Interviewer: What surface does this nanobody cover on its target, a bacterial DUF2241 domain-containing protein?

The target sequence is: MSPQLHDEEFVFCLFEFACYGDFADLNPIASFAEDEGLTLILLKDYADSRCIPYDVIFRLITLNVHSSLEAVGLTAIVTNKLAEHEISANVVAAYYHDHIFVPCEKAGKAMEVLRDFQP

The starting nanobody is: EVQLVESGGGLVQPGGSLRLSCAASGRTSSIRAMAWYRQAPGKGRELVAGISSKGGFTYADSVKGRFTISRDNAKNTLYLQMNSLRPEDTAVYYCAAIDRSYYYIRLFSEDAMSYWGQGTLVTVSS

The predicted pose of the binder on its target:
Amino acid sequence: MSPQLHDEEFVFCLFEFACYGDFADLNPIASFAEDEGLTLILLKDYADSRCIPYDVIFRLITLNVHSSLEAVGLTAIVTNKLAEHEISANVVAAYYHDHIFVPCEKAGKAMEVLRDFQP
Amino acid sequence: EVQLVESGGGLVQPGGSLRLSCAASGRTSSIRAMAWYRQAPGKGRELVAGISSKGGFTYADSVKGRFTISRDNAKNTLYLQMNSLRPEDTAVYYCAAIDRSYYYIRLFSEDAMSYWGQGTLVTVSS
């Protein structure tokens, strides 16, 4: 596992009454339809330039796994290890990789924890 | 710039039906979402129903199950089918639209509306 910390900052925003495709011009990295509305994960700079409110600023860490033998429960092991260091994580389990959003102020520590994470 | 023109209002008996239309003209490709609002005499303006260009929608609790919002993209026309009308539905009904350049977290808030029609009166009375 070779964690990659992305340069950008991201925010989670909710748009009430919106559905998939709404606000596509914001180029969201991800969307999730909830009962409360449409959650978008946006670049912080895009949200700021449009005065879209948010709470927490996140950094994105991509977990690069080169083996087709990805272990069952890898996400749980990773999030548990981060929790031992008081780092919360928002996980997106995508097709090729797991991606983890961590609070921006804890991104450095998160990378240390994940780089030291050896089988 | 977008112009909105409502039609279809009138006098109707309780339990009756009306269909409101709102024709949009001008730079209609800039519309992100459209809505119907209403204002009863002596009251504030309230959201009745809204629909986004992608099909997101909402209804006020007081009209759920009785009113249906829809739009015809080819004609740039917003509709409100009002069934089982009650005296409490008496109001001036306004068409409103959100310009694509605005990004409000509550898609159908009154503050989000960039364009308003002149209104059409609906009276529900015996």
């Amino acid at each position: 596992m070779s964690p990659q910390l992305h340069d950008e900052e991201f925010v989670f925003c909710l748009f009430e009454f919106a559905c998939y495709g709404d606000f596509a011009d914001l180029n969201p990295i991800a969307s999730f339809a909830e009962d409360e509305g449409l959650t978008l994960i946006l670049l912080k700079d895009y949200a700021d330039s449009r005065c879209i409110p948010y709470d927490v600023i996140f950094r994105l860490i991509t977990l690069n796994v080169h083996s087709s033998l990805e272990a069952v429960g890898l996400t749980a092991i990773v999030t548990n290890k981060l929790a031992e260091h008081e780092i919360s994580a928002n996980v997106v389990a995508a097709y090729y990789h797991d991606h983890i959003f961590v609070p921006c102020e804890k991104a450095g520590k998160a990378m240390e924890v994940l780089r030291d994470f050896q089988p | 710039e977008v112009q909105l023109v409502e039609s279809g209002g009138g006098l109707v008996q309780p339990g009756g039906s009306l269909r409101l239309s709102c024709a949009a003209s001008g730079r209609t490709s800039s519309i992100r979402a459209m809505a119907w609002y209403r204002q009863a005499p002596g009251k504030g303006r309230e959201l009745v129903a809204g629909i986004s260009s992608k099909g997101g929608f909402t209804y006020a609790d007081s009209v759920k199950g009785r009113f249906t919002i829809s739009r015809d993209n080819a004609k740039n026309t917003l509709y409100l089918q009002m069934n089982s009308l009650r005296p409490e539905d008496t109001a001036v009904y306004y068409c409103a639209a959100i310009d694509r350049s605005y990004y409000y977290i509550r898609l159908f808030s009154e503050d989000a509306m960039s364009y308003w029609g002149q209104g059409t009166l609906v009276t529900v009375s015996s």

Designer: It covers a patch made largely of loops, from target Leu14 to Leu26, together with Arg50, Ile52 and Pro53. The patch mixes aromatic rings, including Phe17 and Phe23, with the acidic Glu16, Asp22 and Asp25. All three of the nanobody's binding loops, CDR1, CDR2 and CDR3, reach it. Numbering runs sequentially along each chain, without an antibody scheme. The structures and the effect of every mutation are computed, not measured.

Interviewer: Each candidate is compared with the incumbent, the best design so far. How does R100F, in CDR3, compare with the start?

Designer: It comes out about level in silico, so the start remains the incumbent. Binder Arg100 only grazes target Asp25, while phenylalanine packs against it. An aromatic ring offers little to a carboxylate, which may be why closer contact brings no clear benefit.

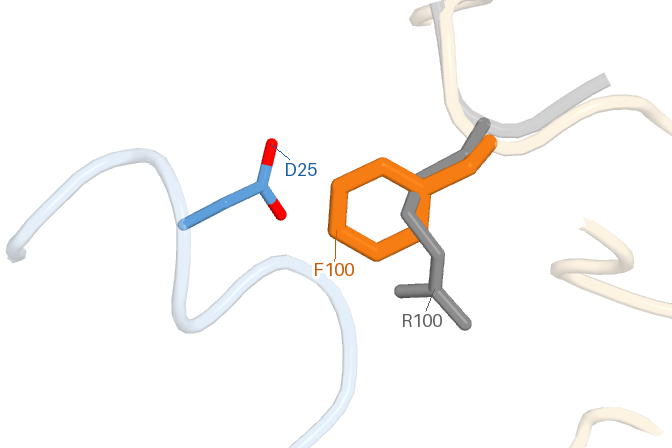
R100F beside target Asp25, with the old side chain in gray, the new one in orange and the target in blue. Here and below, any dashes link polar atoms that lie close in one sampled model; the text goes by what most predictions agree on, which may be fewer bonds.

Interviewer: What about G55H, in CDR2?

Designer: That candidate underperforms in silico, and glycine stays. Binder Gly55 sits just within reach of target Cys19, and with histidine there the nanobody cannot be placed reliably. There may be too little room for a side chain, or the loop may need the backbone angles that glycine allows.

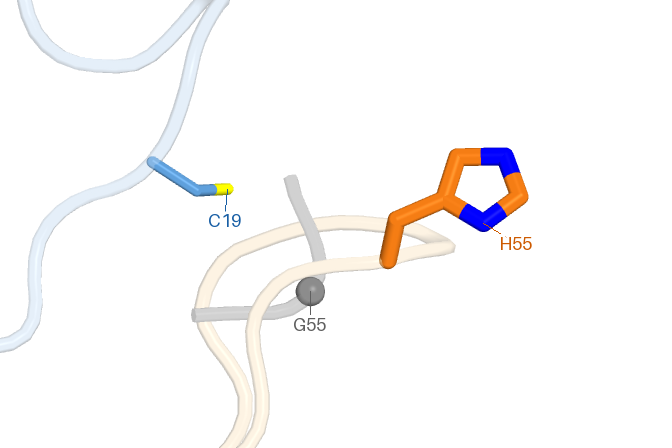
G55H, shown with target Cys19.

Interviewer: How does I105P, in CDR3, fare?

Designer: It outperforms the start in silico and becomes the incumbent. Both isoleucine and proline pack against target Pro53 and make a backbone hydrogen bond to the backbone of target Glu16, so the contacts alone don't explain the gain. Proline has no amide hydrogen to donate, but its carbonyl can still accept one. Its ring also restricts the backbone, and may hold CDR3 in a shape that suits the site.

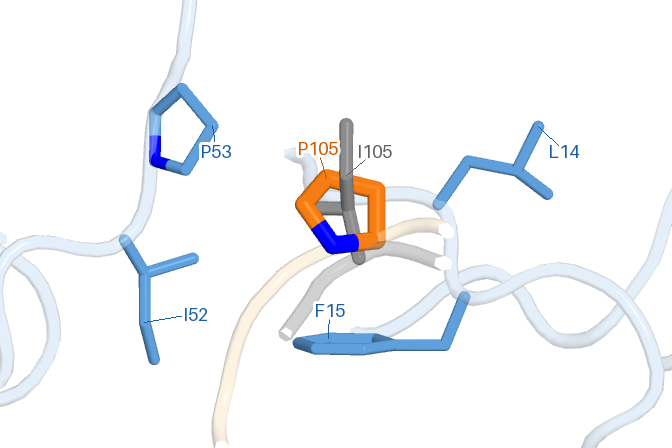
I105P among target Leu14, Phe15, Ile52 and Pro53.

Interviewer: What happens with K54S/T58M/L107I, which spans CDR2 and CDR3?

Designer: Together they outperform the incumbent in silico, and all three are carried forward. Binder Lys54 rests against target Gly21 and Asp22. Serine keeps that packing and adds hydrogen bonds to Asp22, involving both backbone and side-chain atoms. A short hydroxyl group is well suited to bonding with a nearby loop, whereas lysine carries its charge at the end of a long, flexible chain.

At binder position 58, methionine lies against target Phe17, as threonine does. At position 107, leucine contacts target Phe17 and Phe23, while isoleucine contacts Ala18 and Phe23. The new hydrogen bonds are a plausible contributor, but the mutations arrive together, so none can take the credit alone.

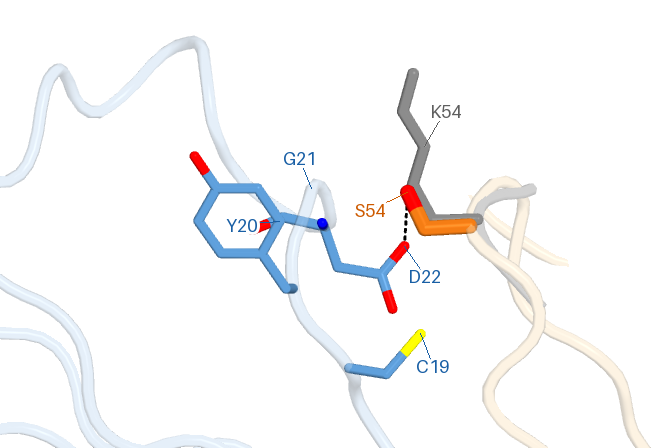
K54S with target Cys19, Tyr20, Gly21 and Asp22.

Interviewer: And F57P, in CDR2?

Designer: In silico it underperforms, so it is dropped. Binder Phe57 makes only glancing contact with target Phe17, and proline has no consistent contact with the target. Other positions shift too: binder Ile107 picks up target Phe17, while binder Ser54 loses its packing against target Asp22. Proline may be distorting CDR2, which would let a residue at the fringe disturb a closer contact along the same loop.

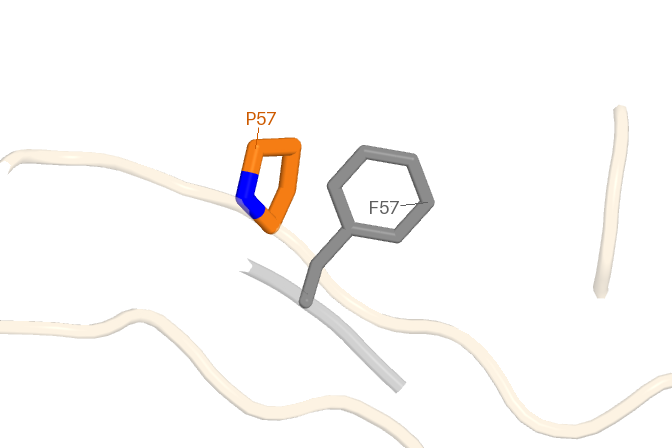
F57P, with no target residue near enough to be drawn.

Interviewer: What does P105A do in CDR3?

Designer: It underperforms by a wide margin in silico, and the incumbent keeps Pro105. Alanine preserves the backbone hydrogen bond to target Glu16 but loses the packing against target Pro53. Isoleucine and proline both reach that residue, which suggests the position needs more nonpolar surface than a methyl group supplies. Losing proline's rigidity may add to the cost.

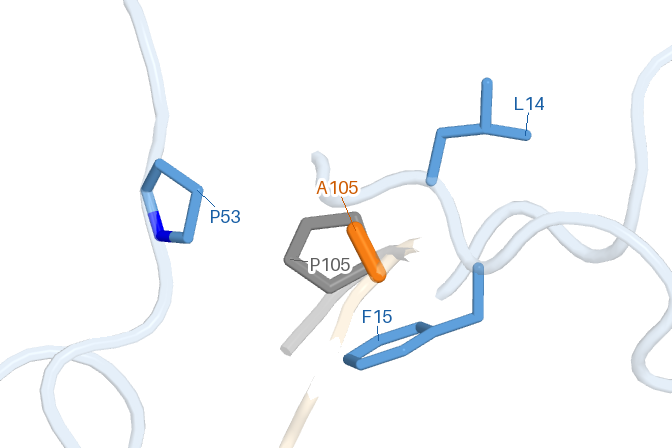
P105A with target Leu14, Phe15 and Pro53.

Interviewer: How about Y102I, in the same loop?

Designer: This candidate outperforms the incumbent in silico and takes its place. Tyrosine and isoleucine alike only brush target Phe23, so direct contact doesn't account for it. The difference appears further along the binder, where Ile107 now also packs against target Phe15. Replacing the large ring with a smaller, branched side chain may let CDR3 settle differently on the target.

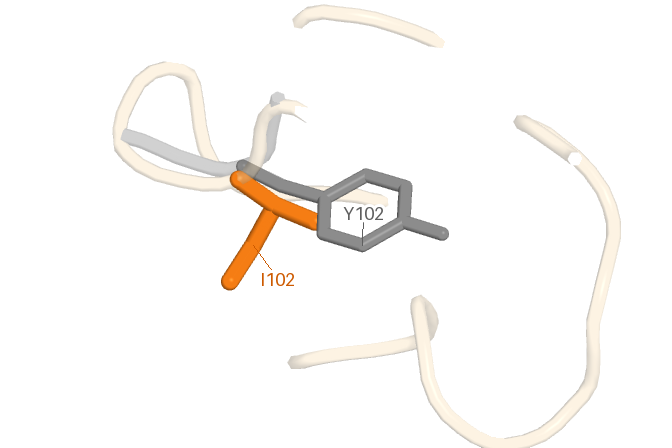
Y102I, with no target residue close enough to appear.

Interviewer: Back in CDR2, what comes of G55V?

Designer: It underperforms heavily in silico and is set aside. Where glycine lightly touches target Cys19, valine leaves the complex without a dependable predicted arrangement. Histidine and valine differ in shape and polarity, yet both lose ground, so the likely problem is added bulk or reduced backbone freedom. Valine branches right beside the backbone, which could make either problem worse.

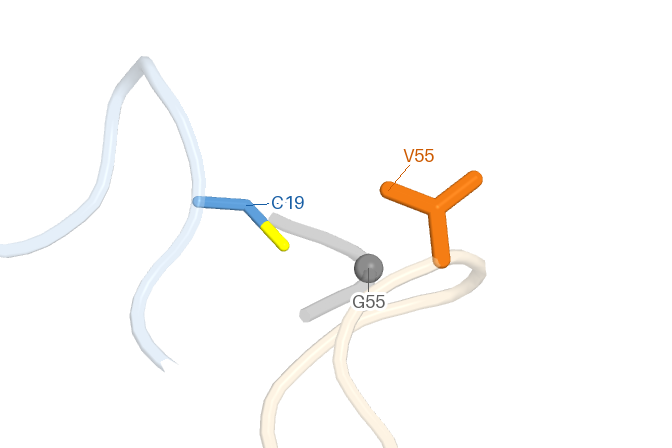
G55V, shown with target Cys19.

Interviewer: And S52R, also in CDR2?

Designer: The candidate falls far short of the incumbent in silico, so serine stays. Binder Ser52 hydrogen bonds to target Asp22, and the arginine version has no trustworthy placement. Arginine can pair with aspartate in principle, but it is much longer than serine and probably cannot fit where the hydroxyl sits.

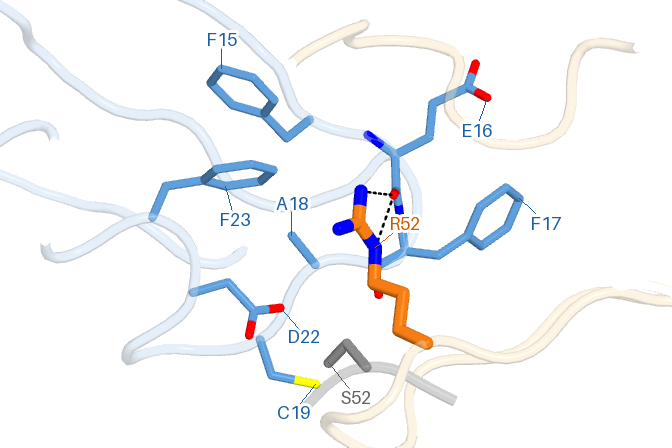
S52R with target Phe15, Glu16, Phe17, Ala18, Cys19, Asp22 and Phe23.

Interviewer: R32H/F57M/P105N changes a residue in each CDR. How does it do?

Designer: It greatly underperforms in silico, and none of the three is kept. In the incumbent, Arg32 packs against target Phe23 and forms a salt bridge with Asp25. Binder Phe57 skims target Phe17, and binder Pro105 engages target Glu16 and Pro53. The candidate's position is too uncertain to say what replaces these contacts. Histidine is shorter than arginine and mostly uncharged, and asparagine is more polar and flexible than proline, but the loss cannot be assigned to any one mutation.

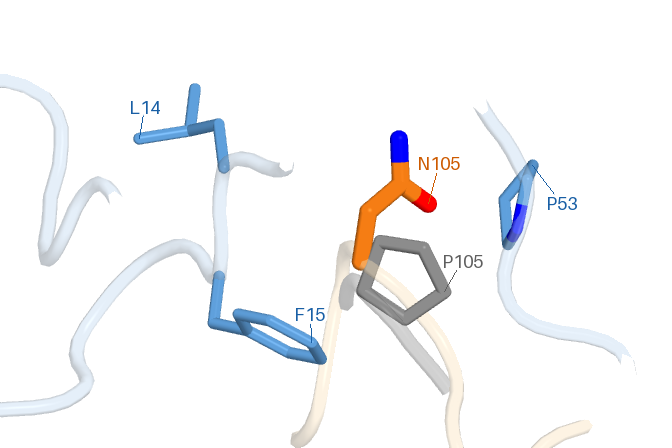
P105N with target Leu14, Phe15 and Pro53.

Interviewer: What is the result for I107R, in CDR3?

Designer: It underperforms sharply in silico, leaving the incumbent unchanged. Binder Ile107 nestles against target Phe15, Ala18 and Phe23, all nonpolar, and with arginine no convincing complex emerges. A long, charged side chain would probably crowd that spot and give up its surrounding water for little in return.

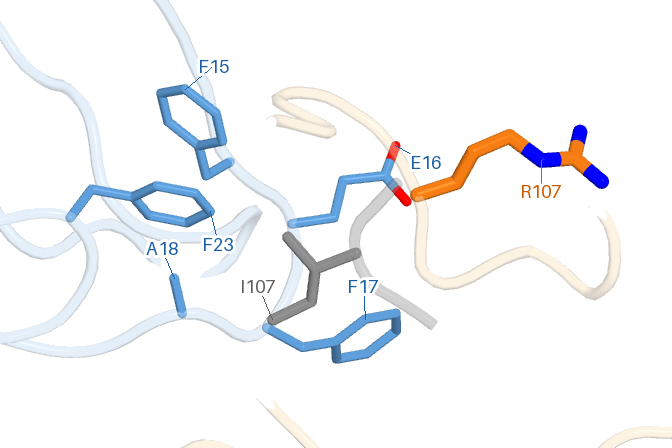
I107R laid onto the incumbent's pose, with target Phe15, Glu16, Phe17, Ala18 and Phe23.

Interviewer: How does R32Y/Y104S/I107M, across CDR1 and CDR3, compare?

Designer: In silico it underperforms by a long way, and it is not carried forward. Binder Tyr32 still packs against target Phe23, and adds packing and a hydrogen bond with Asp22, but the salt bridge to Asp25 is gone. Binder Met107 keeps target Ala18 and Phe23 but loses Phe15. Position 104 stays marginal, with tyrosine grazing target Phe15 and serine grazing Phe15 and Phe23. Binder Ser54 also gains a hydrogen bond to the backbone of target Gly21. The new hydrogen bonds apparently don't make up for what is lost, though each mutation's share is unknown.

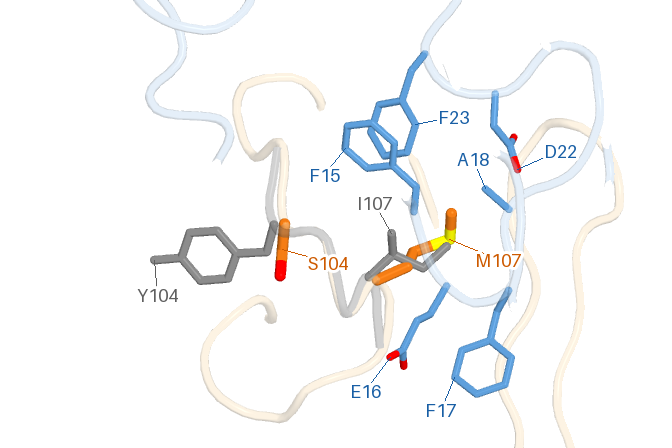
I107M and Y104S with target Phe15, Glu16, Phe17, Ala18, Asp22 and Phe23.

Interviewer: What about R32V on its own, in CDR1?

Designer: That single mutation underperforms severely in silico, so Arg32 remains. The valine candidate cannot be positioned with confidence. Valine has no charge to pair with target Asp25 and much less reach toward target Phe23. Arginine's combination of length and charge therefore seems important, a reading that also fits the candidates carrying histidine or tyrosine here.

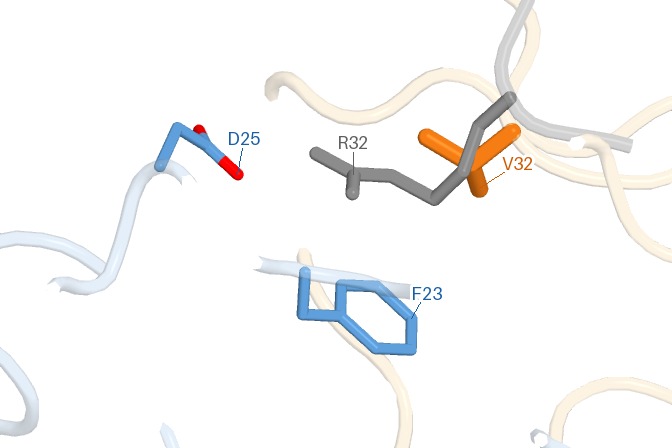
R32V with target Phe23 and Asp25.

Interviewer: How does M58R, in CDR2, turn out?

Designer: It roughly matches the incumbent in silico, and methionine is retained. Both side chains pack against target Phe17. Arginine has a hydrocarbon stretch that can lie along a ring, perhaps leaving its charged tip in water. Threonine makes this contact too, so the position looks tolerant.

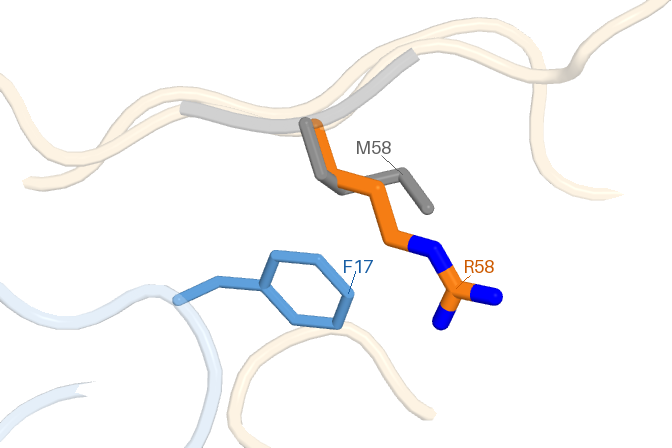
M58R beside target Phe17.

Interviewer: And Y103F, in CDR3?

Designer: It underperforms in silico, and tyrosine stays. Binder Tyr103 packs against target Phe23, Asp25, Leu26, Arg50 and Ile52, and hydrogen bonds to Asp25. Phenylalanine lacks only the hydroxyl, and it loses both the bond and the packing with Asp25 while keeping the other neighbors. Binder Ile107 also loses contact with target Phe15. The hydroxyl probably anchors the ring and may help position the rest of the loop.

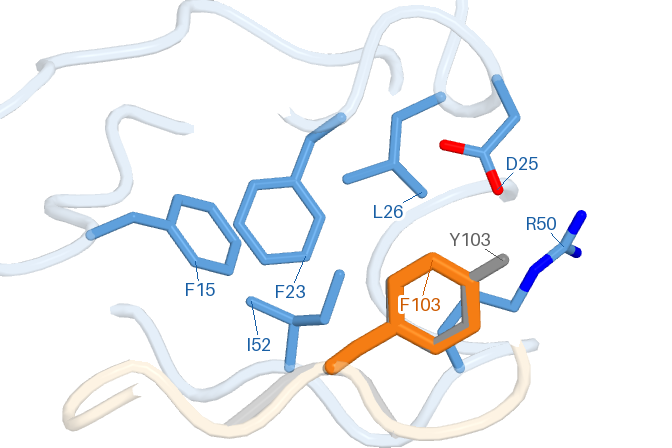
Y103F with target Phe15, Phe23, Asp25, Leu26, Arg50 and Ile52.

Interviewer: Which design is best overall?

Designer: The one carrying K54S/T58M/Y102I/I105P/L107I. It far outperforms the start in silico, although its interface is predicted with only moderate confidence, and whether it really binds is unknown.

Its sequence is: EVQLVESGGGLVQPGGSLRLSCAASGRTSSIRAMAWYRQAPGKGRELVAGISSSGGFMYADSVKGRFTISRDNAKNTLYLQMNSLRPEDTAVYYCAAIDRSIYYPRIFSEDAMSYWGQGTLVTVSS

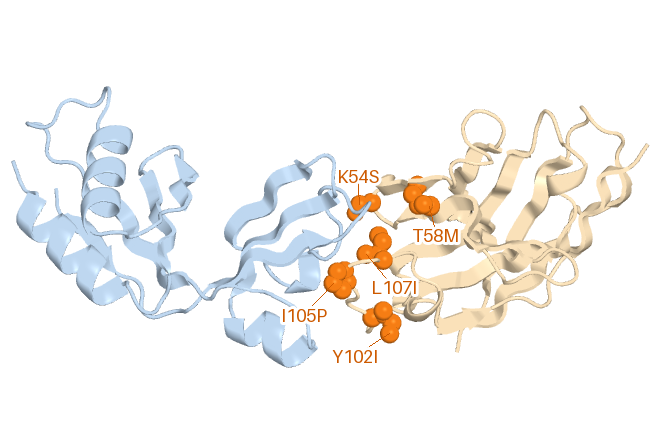
The whole final complex, with the target in pale blue, the binder in pale orange and the side chains that differ from the start as orange spheres.

Interviewer: So what does this target want from a binder?

Designer: The predictions favor well-fitted polar partners for its aspartates. Target Asp25 takes a salt bridge from binder Arg32 and a hydrogen bond from binder Tyr103, both of which also pack against target Phe23. Target Asp22 is met by small hydroxyl side chains, the binder's Ser52 and Ser54.

For the nonpolar surface, they favor binder Ile107 against target Phe15, Ala18 and Phe23, and binder Pro105 against target Pro53, with its backbone bonded to target Glu16. Binder Phe108 and Met58 cover target Phe17, and arginine serves about as well at position 58. At the binder's fringe, they prefer isoleucine to tyrosine at 102, and glycine at 55.

They argue against arginine at binder positions 52 and 107, despite the acidic residues nearby, and against bulk at 55, proline at 57 and alanine at 105. They also disfavor giving up the long, charged side chain of Arg32 or the hydroxyl of Tyr103.